The target is a putative DNA-binding phage-related protein from Providencia.

Target sequence: MKNDDLALVSLADLKAELLQDNEVQQRYLELQVRKALIYDLKSARIAKKLTQSQVADRMHTQKQNVSRLEQGEFDPKLGTLLKYAEAVGGRITVDFSQK

Starting antibody Fv, with heavy chain (HC) and light chain (LC) each numbered sequentially: VH: QVQLVQSGAEVKKPGASVKVSCKASGYTFTSTDMNWMRQAPGQGLEWMGWIKTFSGSSTYADKFQGRVTFTLDTSISTAYMELSRLRSDDTAVYYCARVAIYDDTFRVYWGQGTLVTVSS VL: DVVMTQSPLSLPVTLGQPASISCRSSQSLGRPGYPIDLHWYLQKPGQSPQLLIYLVSKRASGVPDRFSGSGSGTDFTLKISRVEAEDVGVYYCMQDDLGLWTFGQGTKLEIK

Backbone model:
Amino acid sequence: MKNDDLALVSLADLKAELLQDNEVQQRYLELQVRKALIYDLKSARIAKKLTQSQVADRMHTQKQNVSRLEQGEFDPKLGTLLKYAEAVGGRITVDFSQK
Amino acid sequence: QVQLVQSGAEVKKPGASVKVSCKASGYTFTSTDMNWMRQAPGQGLEWMGWIKTFSGSSTYADKFQGRVTFTLDTSISTAYMELSRLRSDDTAVYYCARVAIYDDTFRVYWGQGTLVTVSS
Amino acid sequence: DVVMTQSPLSLPVTLGQPASISCRSSQSLGRPGYPIDLHWYLQKPGQSPQLLIYLVSKRASGVPDRFSGSGSGTDFTLKISRVEAEDVGVYYCMQDDLGLWTFGQGTKLEIK
């Protein structure tokens, strides 16, 4: 009576966990980057004391589009993110200094 | 509706540490910063710093740098403030607070406060 | 490091009379193209602070119109046109400089 039996019984479960963990980690890579960017954009709006309507006005869009962007319910177009960044006095750049 | 509910009052001896919790509800916890303040009896409000609730990155006021640590448990929507090497002048009510700016409103939500008493 | 200095620190007022509280910052507040991040809080006895006036002059939700704020640069004022008993408490001005908060010392308003 040892862990060898538990190890053998769990082999299929272990493979399923490793596969699910890898898929979850890969899917979350893109989500983590997007959510971090959206968080920082919203933080800049709040730091500048701008309402969602004021940002929408600067972006030439409707307030509900800014609200949906900040909720993270969809994968936004790059042009939309660039307009938001400009509206809050920021800029989006690519950093190649580290992986 | 948005609520910030803090842990109960604590009595500590000098040199100990205290950890105050702030449980959030009614909004997405990881969507906005959490601020921490304190207020000594009969004195004014003092900002201690803030934490980004998505990344866990913190900024501490100079006075508290080296003694305070902010942490999170996002699985239960809770922020924590830990203050170490307590002194009697750390006796205060400690508050968490969150800023919300919507279309036509600017709101700041405060926890109810946590009294920490440091006495020998 | 911005210092917010309030005056007076103690303000006894007769019911129904006006009150005025001054807040001075050590540096000019505001960035071109953005709202000035100067706010006022009221802390009633035994309560958490509550936002009263934001962005210099805008009343928070539920705040009566007898409260008004004004100012620019380094000088800001909170006015109460007619003080009521429920206005008793400590008033704080506060700057939120890109998320870094600095409070004034507080002004304790009491009914004479």

All structures and binding outcomes here are computed predictions, not measurements.

## Mutant 1: HC 54 and 101

Under HC Phe54 to Trp and HC Ile101 to Tyr, the interface is predicted to become weaker. Originally, Phe54 in CDR-H2 rests against target Lys35, Ala36 and Tyr39, while Ile101 in CDR-H3 fits against target Ile46, Lys49 and Thr51. The mutant cannot be placed reliably on the target. The larger rings may crowd these sites, but neither can be blamed individually. The starting design remains the running best.

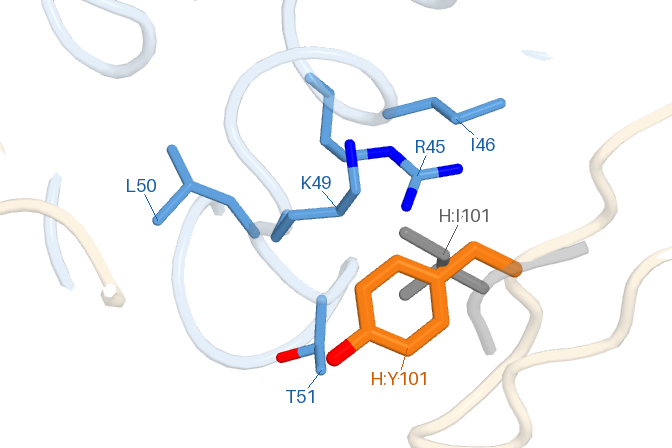
HC Ile101 to Tyr, with the old side chain gray, the new one orange, and target Arg45, Ile46, Lys49, Leu50 and Thr51 blue. The close-ups each come from a single predicted structure, whose polar contacts are dashed; only those that persist from model to model count as bonds in the text.

## Mutant 2: HC 106 and LC 96

With HC Phe106 to Asp and LC Asp96 to Glu in place, predicted binding falls. Both original residues hold target Lys49, Phe106 by packing from CDR-H3 and Asp96 through a salt bridge and backbone hydrogen bond from CDR-L3. Disturbing this arrangement is a plausible cause, although the mutant's binding geometry is too uncertain to confirm it. Neither mutation is kept.

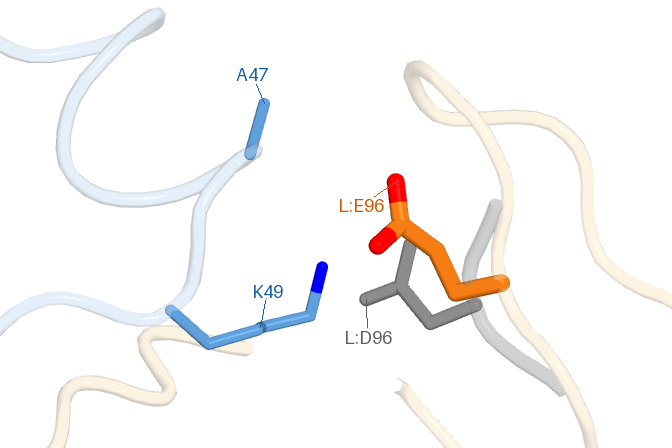
LC Asp96 to Glu, overlaid on the earlier design's pose, near target Ala47 and Lys49.

## Mutant 3: HC 33

For HC Asp33 to Glu, modelled binding persists essentially unchanged relative to the running best. In CDR-H1, the aspartate side chain hydrogen bonds to target Tyr39. The longer glutamate lies against that tyrosine and bonds to target Ser43 instead, apparently an even trade. Asp33 stays.

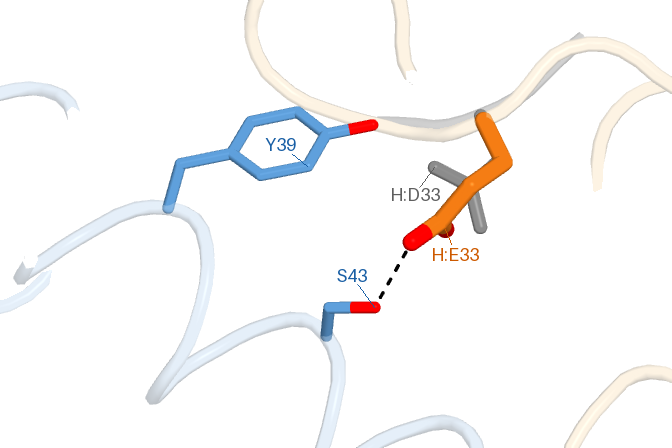
HC Asp33 to Glu beside target Tyr39 and Ser43.

## Mutant 4: HC 55

In this model, HC Ser55 to Tyr appears to leave the antibody better at binding the target. The CDR-H2 serine has no lasting contact, whereas tyrosine covers target Ala36, Tyr39 and Asp40 and hydrogen bonds to Asp40. Reaching this helix face seems to outweigh losing the salt bridge from HC Lys52 to target Asp40 and the backbone bond from HC Asp33 to target Tyr39. This mutant becomes the running best.

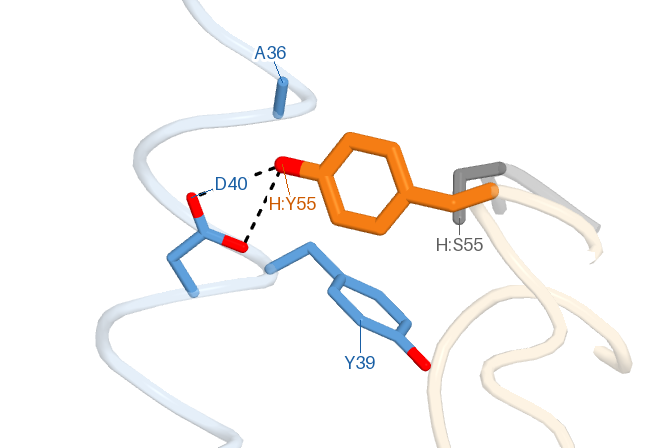
HC Ser55 to Tyr with target Ala36, Tyr39 and Asp40.

## Mutant 5: HC 54

What HC Phe54 to Thr does is sharply reduce predicted binding. Phenylalanine spans target Lys35, Ala36 and Tyr39, and with threonine no dependable pose emerges. A short, polar side chain probably cannot replace the ring's broad contact with the helix. Phe54 is retained.

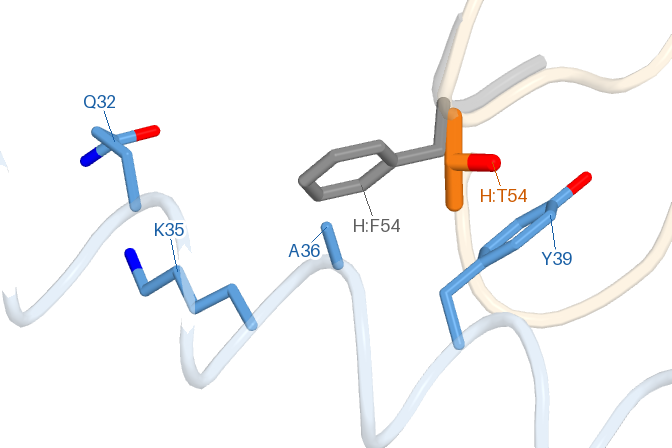
HC Phe54 to Thr, overlaid on the earlier design's pose, with target Gln32, Lys35, Ala36 and Tyr39.

## Mutant 6: HC 103

In the HC Asp103 to Arg mutant, computed recognition of the target is poorer than in the running best. The CDR-H3 aspartate forms a salt bridge with target Lys63. Arginine puts a positive charge beside that lysine, likely turning attraction into repulsion, and LC Asp96 also loses its packing against target Lys49. The mutation is dropped.

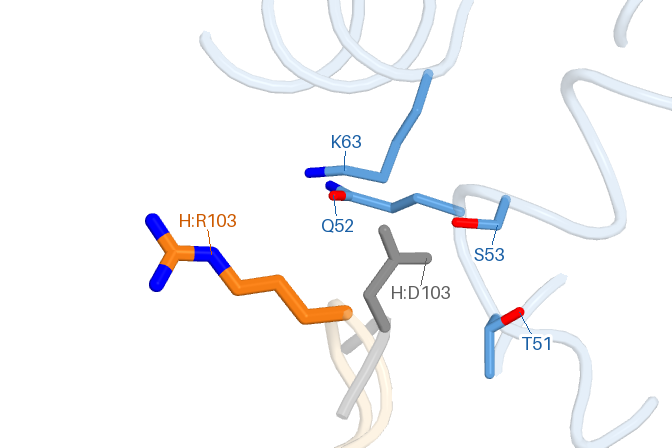
HC Asp103 to Arg near target Thr51, Gln52, Ser53 and Lys63.

## Mutant 7: HC 103

Under HC Asp103 to Gln, the interface is expected to weaken. Glutamine uses its backbone to hydrogen bond with target Thr51, Gln52 and Ser53, but the salt bridge to target Lys63 disappears, and HC Val99 leaves target Ile46. Since neutral and positive replacements both do worse, the negative charge itself seems useful. Asp103 stays.

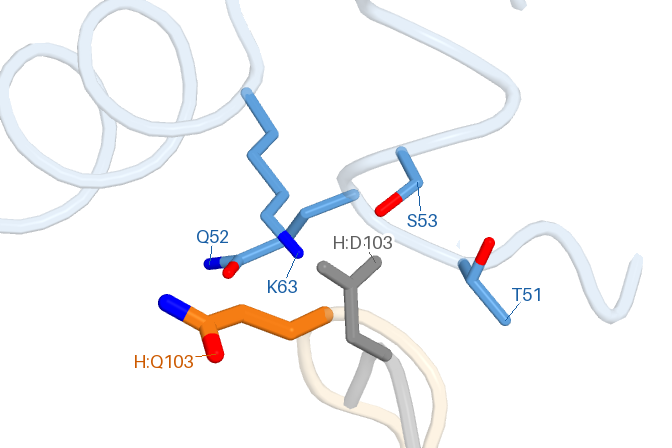
HC Asp103 to Gln near target Thr51, Gln52, Ser53 and Lys63.

## Mutant 8: LC 34

With LC Tyr34 to Asp in place, modelled binding falls. This CDR-L1 tyrosine lies against target Lys48 and Leu50 and hydrogen bonds to the backbone of target Gly89. Aspartate offers only a salt bridge to Lys48, which apparently does not repay the lost packing and bond. The running best keeps tyrosine.

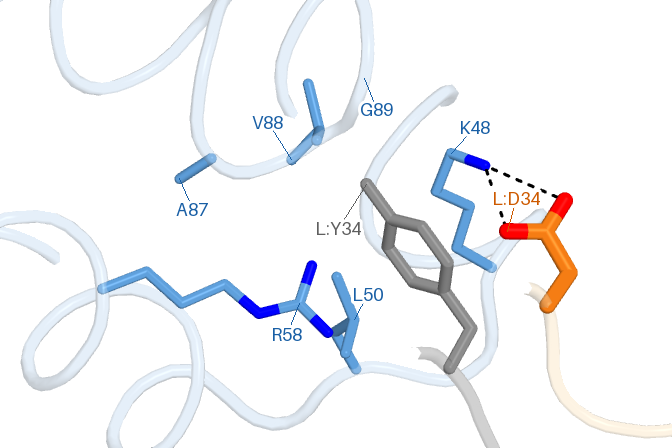
LC Tyr34 to Asp among target Lys48, Leu50, Arg58, Val88 and Gly89.

## Mutant 9: LC 37

For LC Asp37 to Ala, predicted binding improves relative to the running best. Both residues touch target Lys49 from CDR-L1, but the aspartate makes no salt bridge with it. Alanine may therefore spare the cost of burying a poorly paired charge. Elsewhere, HC Tyr102 gains packing and a hydrogen bond with target Lys42, and LC Asp96 exchanges packing for a backbone bond to target Lys49. Ala37 is carried forward alongside HC Tyr55.

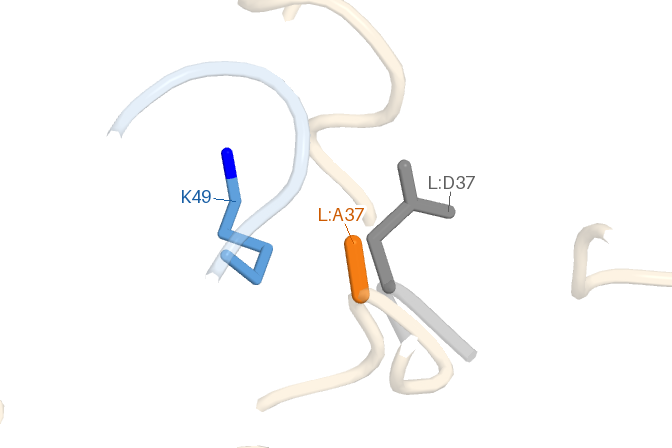
LC Asp37 to Ala beside target Lys49.

## Mutant 10: LC 98

In this model, LC Leu98 to Met appears to leave the antibody no better or worse at binding. Leucine in CDR-L3 leans on target Lys48, while methionine only grazes target Ala47. That side-chain packing probably contributes little. The running best is unchanged.

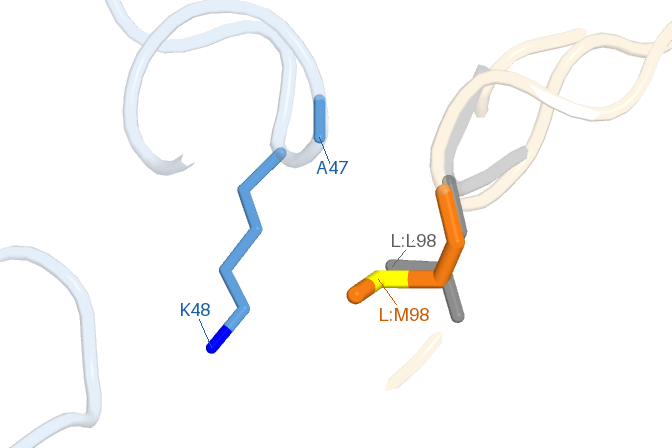
LC Leu98 to Met with target Ala47 and Lys48.

## Mutant 11: HC 31 and 32

Together, HC Ser31 to Trp and HC Thr32 to Gly reduce predicted binding. The original CDR-H1 residues only brush the target. Tryptophan adds packing against target Ile38 and Tyr39, while glycine makes no consistent contact. Meanwhile, HC Lys52 and Thr53 lose contacts with target Tyr39, as does HC Val99 with target Ile46. Added bulk, added flexibility or both may unsettle the neighbouring loops. Neither mutation is kept.

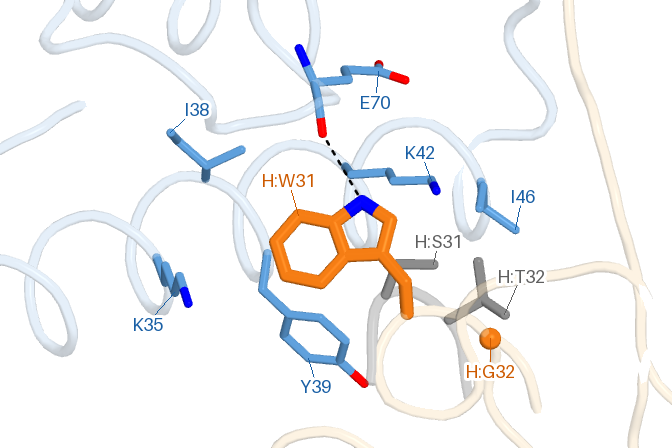
HC Ser31 to Trp and Thr32 to Gly near target Ile38, Tyr39, Lys42 and Ile46.

## Mutant 12: LC 55

In the LC Leu55 to Gln mutant, predicted recognition is far poorer than in the running best. The CDR-L2 leucine presses against target Lys49. Glutamine hydrogen bonds to that residue's backbone instead, while HC Phe106 comes away from Lys49 and HC Val99 from target Ile46. Lysine has a long hydrocarbon stem, and leucine may both cover it and support the adjoining CDR-H3 packing. Leu55 stays.

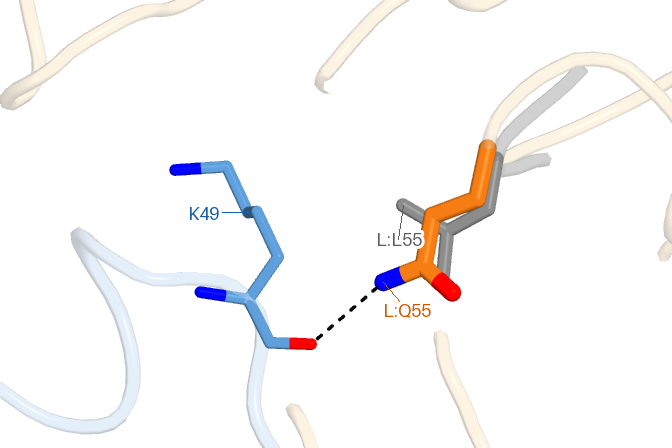
LC Leu55 to Gln beside target Lys49.

## Mutant 13: HC 101 and LC 98

Under HC Ile101 to Leu and LC Leu98 to Lys, the modelled interface becomes weaker. HC Leu101 preserves most of isoleucine's contacts, swapping target Thr51 for Leu50. LC Lys98 does not stay on the target, perhaps because target Lys48 repels it. HC Tyr102 also releases target Lys42, and LC Asp96 loses its backbone bond to target Lys49. The effects of the mutations cannot be separated, and both are dropped.

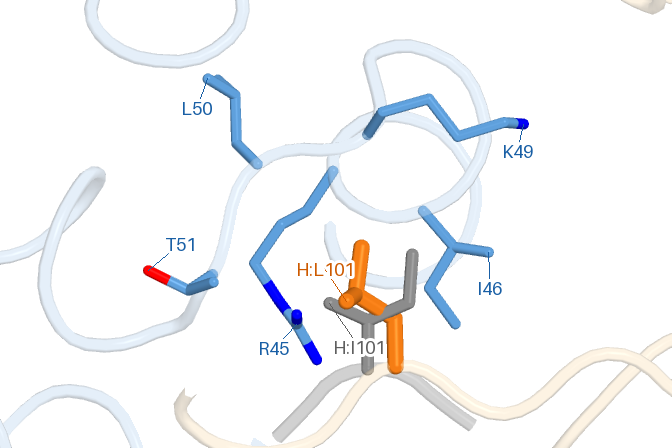
HC Ile101 to Leu with target Arg45, Ile46, Lys49, Leu50 and Thr51.

## Mutant 14: HC 33

With HC Asp33 to Leu in place, computed binding falls. Leucine cannot reproduce the side-chain hydrogen bond to target Tyr39 and hardly meets that residue. Packing of HC Tyr102 on target Lys42 and the LC Asp96 backbone bond to target Lys49 also go. Given that glutamate is tolerated, the position seems to prefer a polar hydrogen bond acceptor. Asp33 is retained.

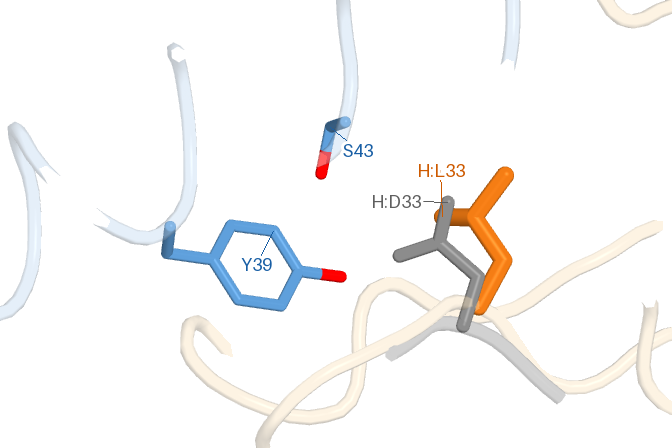
HC Asp33 to Leu beside target Tyr39 and Ser43.

## Mutant 15: HC 52 and LC 34

For HC Lys52 to Arg with LC Tyr34 to Asp, predicted binding stays about level with the running best. In CDR-H2, arginine keeps lysine's packing against target Tyr39 and adds a salt bridge to target Asp40 and a hydrogen bond to target Ser43. LC Asp34 trades aromatic packing for salt bridges to target Lys48 and Arg58. Because Asp34 alone does worse in mutant 8, arginine may be offsetting a loss, though the background differs. The pair is not adopted.

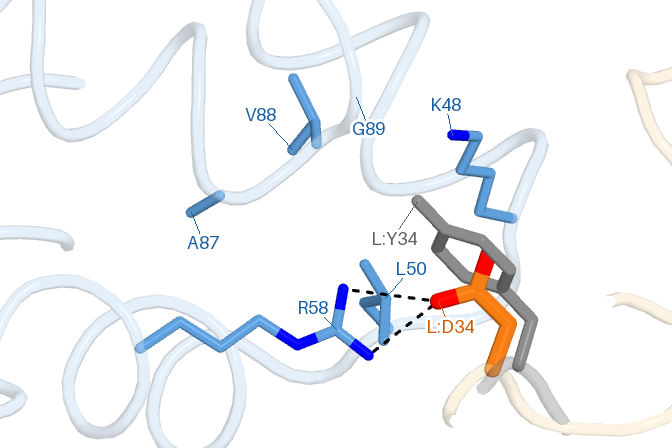
LC Tyr34 to Asp among target Lys48, Leu50, Arg58, Val88 and Gly89.

## Mutant 16: HC 52 and 102

In this model, HC Lys52 to Arg and HC Tyr102 to Asp appear to leave the antibody better at binding. Arg52 again pairs with target Asp40 while resting on target Tyr39. In CDR-H3, Asp102 gives up tyrosine's hold on target Lys42 and only skims Lys42 and Arg45, but HC Asp104 now engages target Thr51, Ser53 and Lys63. The gain could come from the salt bridge, a resettled CDR-H3 or both. Both mutations enter the running best.

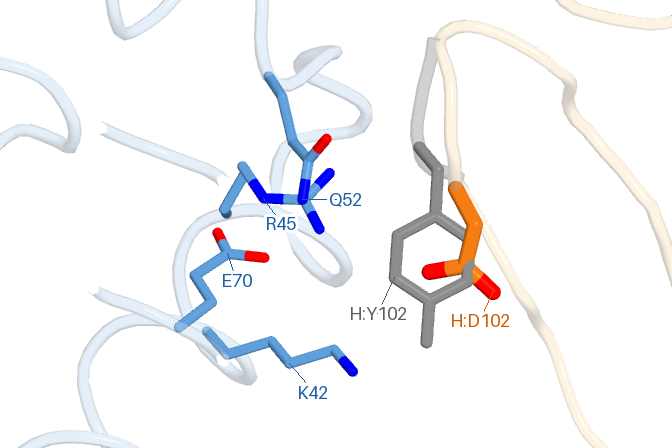
HC Tyr102 to Asp near target Lys42, Arg45, Gln52 and Glu70.

## Mutant 17: LC 35

What LC Pro35 to Gly does is reduce predicted binding. Proline sits against target Lys49 and Leu50, contacts that glycine does not maintain. LC Ala37 and Asp96 also lose contacts with Lys49, and LC Leu98 loses its backbone bond to target Ala47. Proline probably supplies both a packing surface and stiffness in CDR-L1, and it is kept.

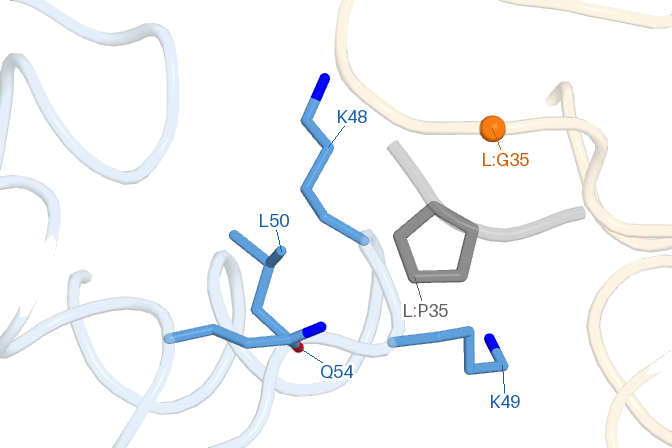
LC Pro35 to Gly with target Lys48, Lys49, Leu50 and Gln54.

## Mutant 18: HC 52

In the HC Arg52 to Glu mutant, modelled recognition is poorer than in the running best. Glutamate loses the salt bridge to target Asp40 and scarcely reaches target Tyr39. More distant contacts with target Ile46, Ala47 and Lys49 also lapse. This suggests that a positive residue suits the site near Asp40, without establishing arginine's advantage over lysine. Arg52 stays.

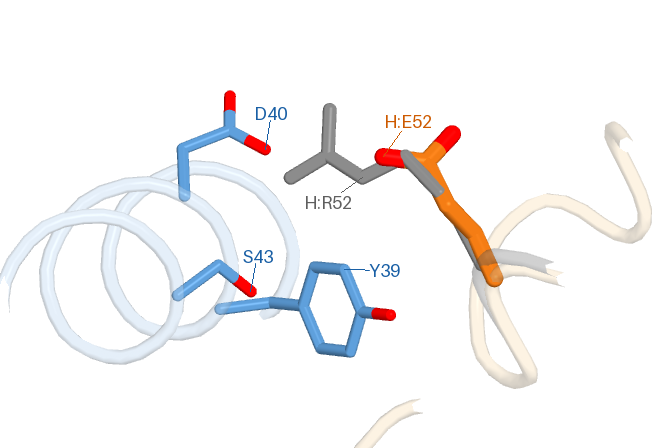
HC Arg52 to Glu beside target Tyr39, Asp40 and Ser43.

## Final design and target preferences

The best design overall is mutant 16, carrying HC Lys52 to Arg, HC Ser55 to Tyr, HC Tyr102 to Asp and LC Asp37 to Ala. It is predicted to bind far better than the starting design, with moderate confidence in the modelled interface.

Final sequence: VH: QVQLVQSGAEVKKPGASVKVSCKASGYTFTSTDMNWMRQAPGQGLEWMGWIRTFYGSSTYADKFQGRVTFTLDTSISTAYMELSRLRSDDTAVYYCARVAIDDDTFRVYWGQGTLVTVSS VL: DVVMTQSPLSLPVTLGQPASISCRSSQSLGRPGYPIALHWYLQKPGQSPQLLIYLVSKRASGVPDRFSGSGSGTDFTLKISRVEAEDVGVYYCMQDDLGLWTFGQGTKLEIK

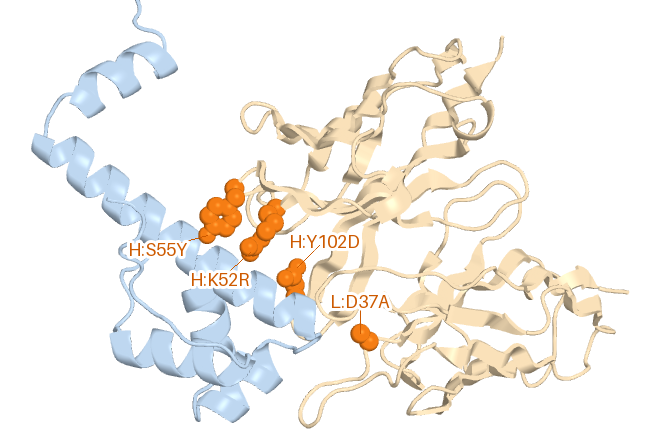
The final complex, with the target pale blue, the antibody pale orange and side chains that differ from the start as orange spheres.

On the target helix around Tyr39 and Asp40, the predictions favor aromatic coverage from HC Phe54 and Tyr55, a positive side chain at HC 52, and a hydrogen bond acceptor such as Asp or Glu at HC 33. Near target Lys63, they favor a negative charge at HC 103.

Around target Ile46 and the Lys49 loop, they favor a mostly nonpolar surround of HC Val99, Ile101 and Phe106 with LC Tyr34, Pro35, Ala37 and Leu55, leaving LC Asp96 to pair with the lysine's charge. Support for those HC residues and LC Asp96 is less direct, since none is mutated alone. LC 98 tolerates either Leu or Met.

The predictions argue most strongly against replacing HC Phe54 or LC Leu55 with polar residues such as Thr and Gln, respectively. They also disfavor charge reversal at HC 52 or 103, leucine at HC 33 and glycine at LC 35. A new hydrogen bond or salt bridge should not be assumed to repay the packing it displaces.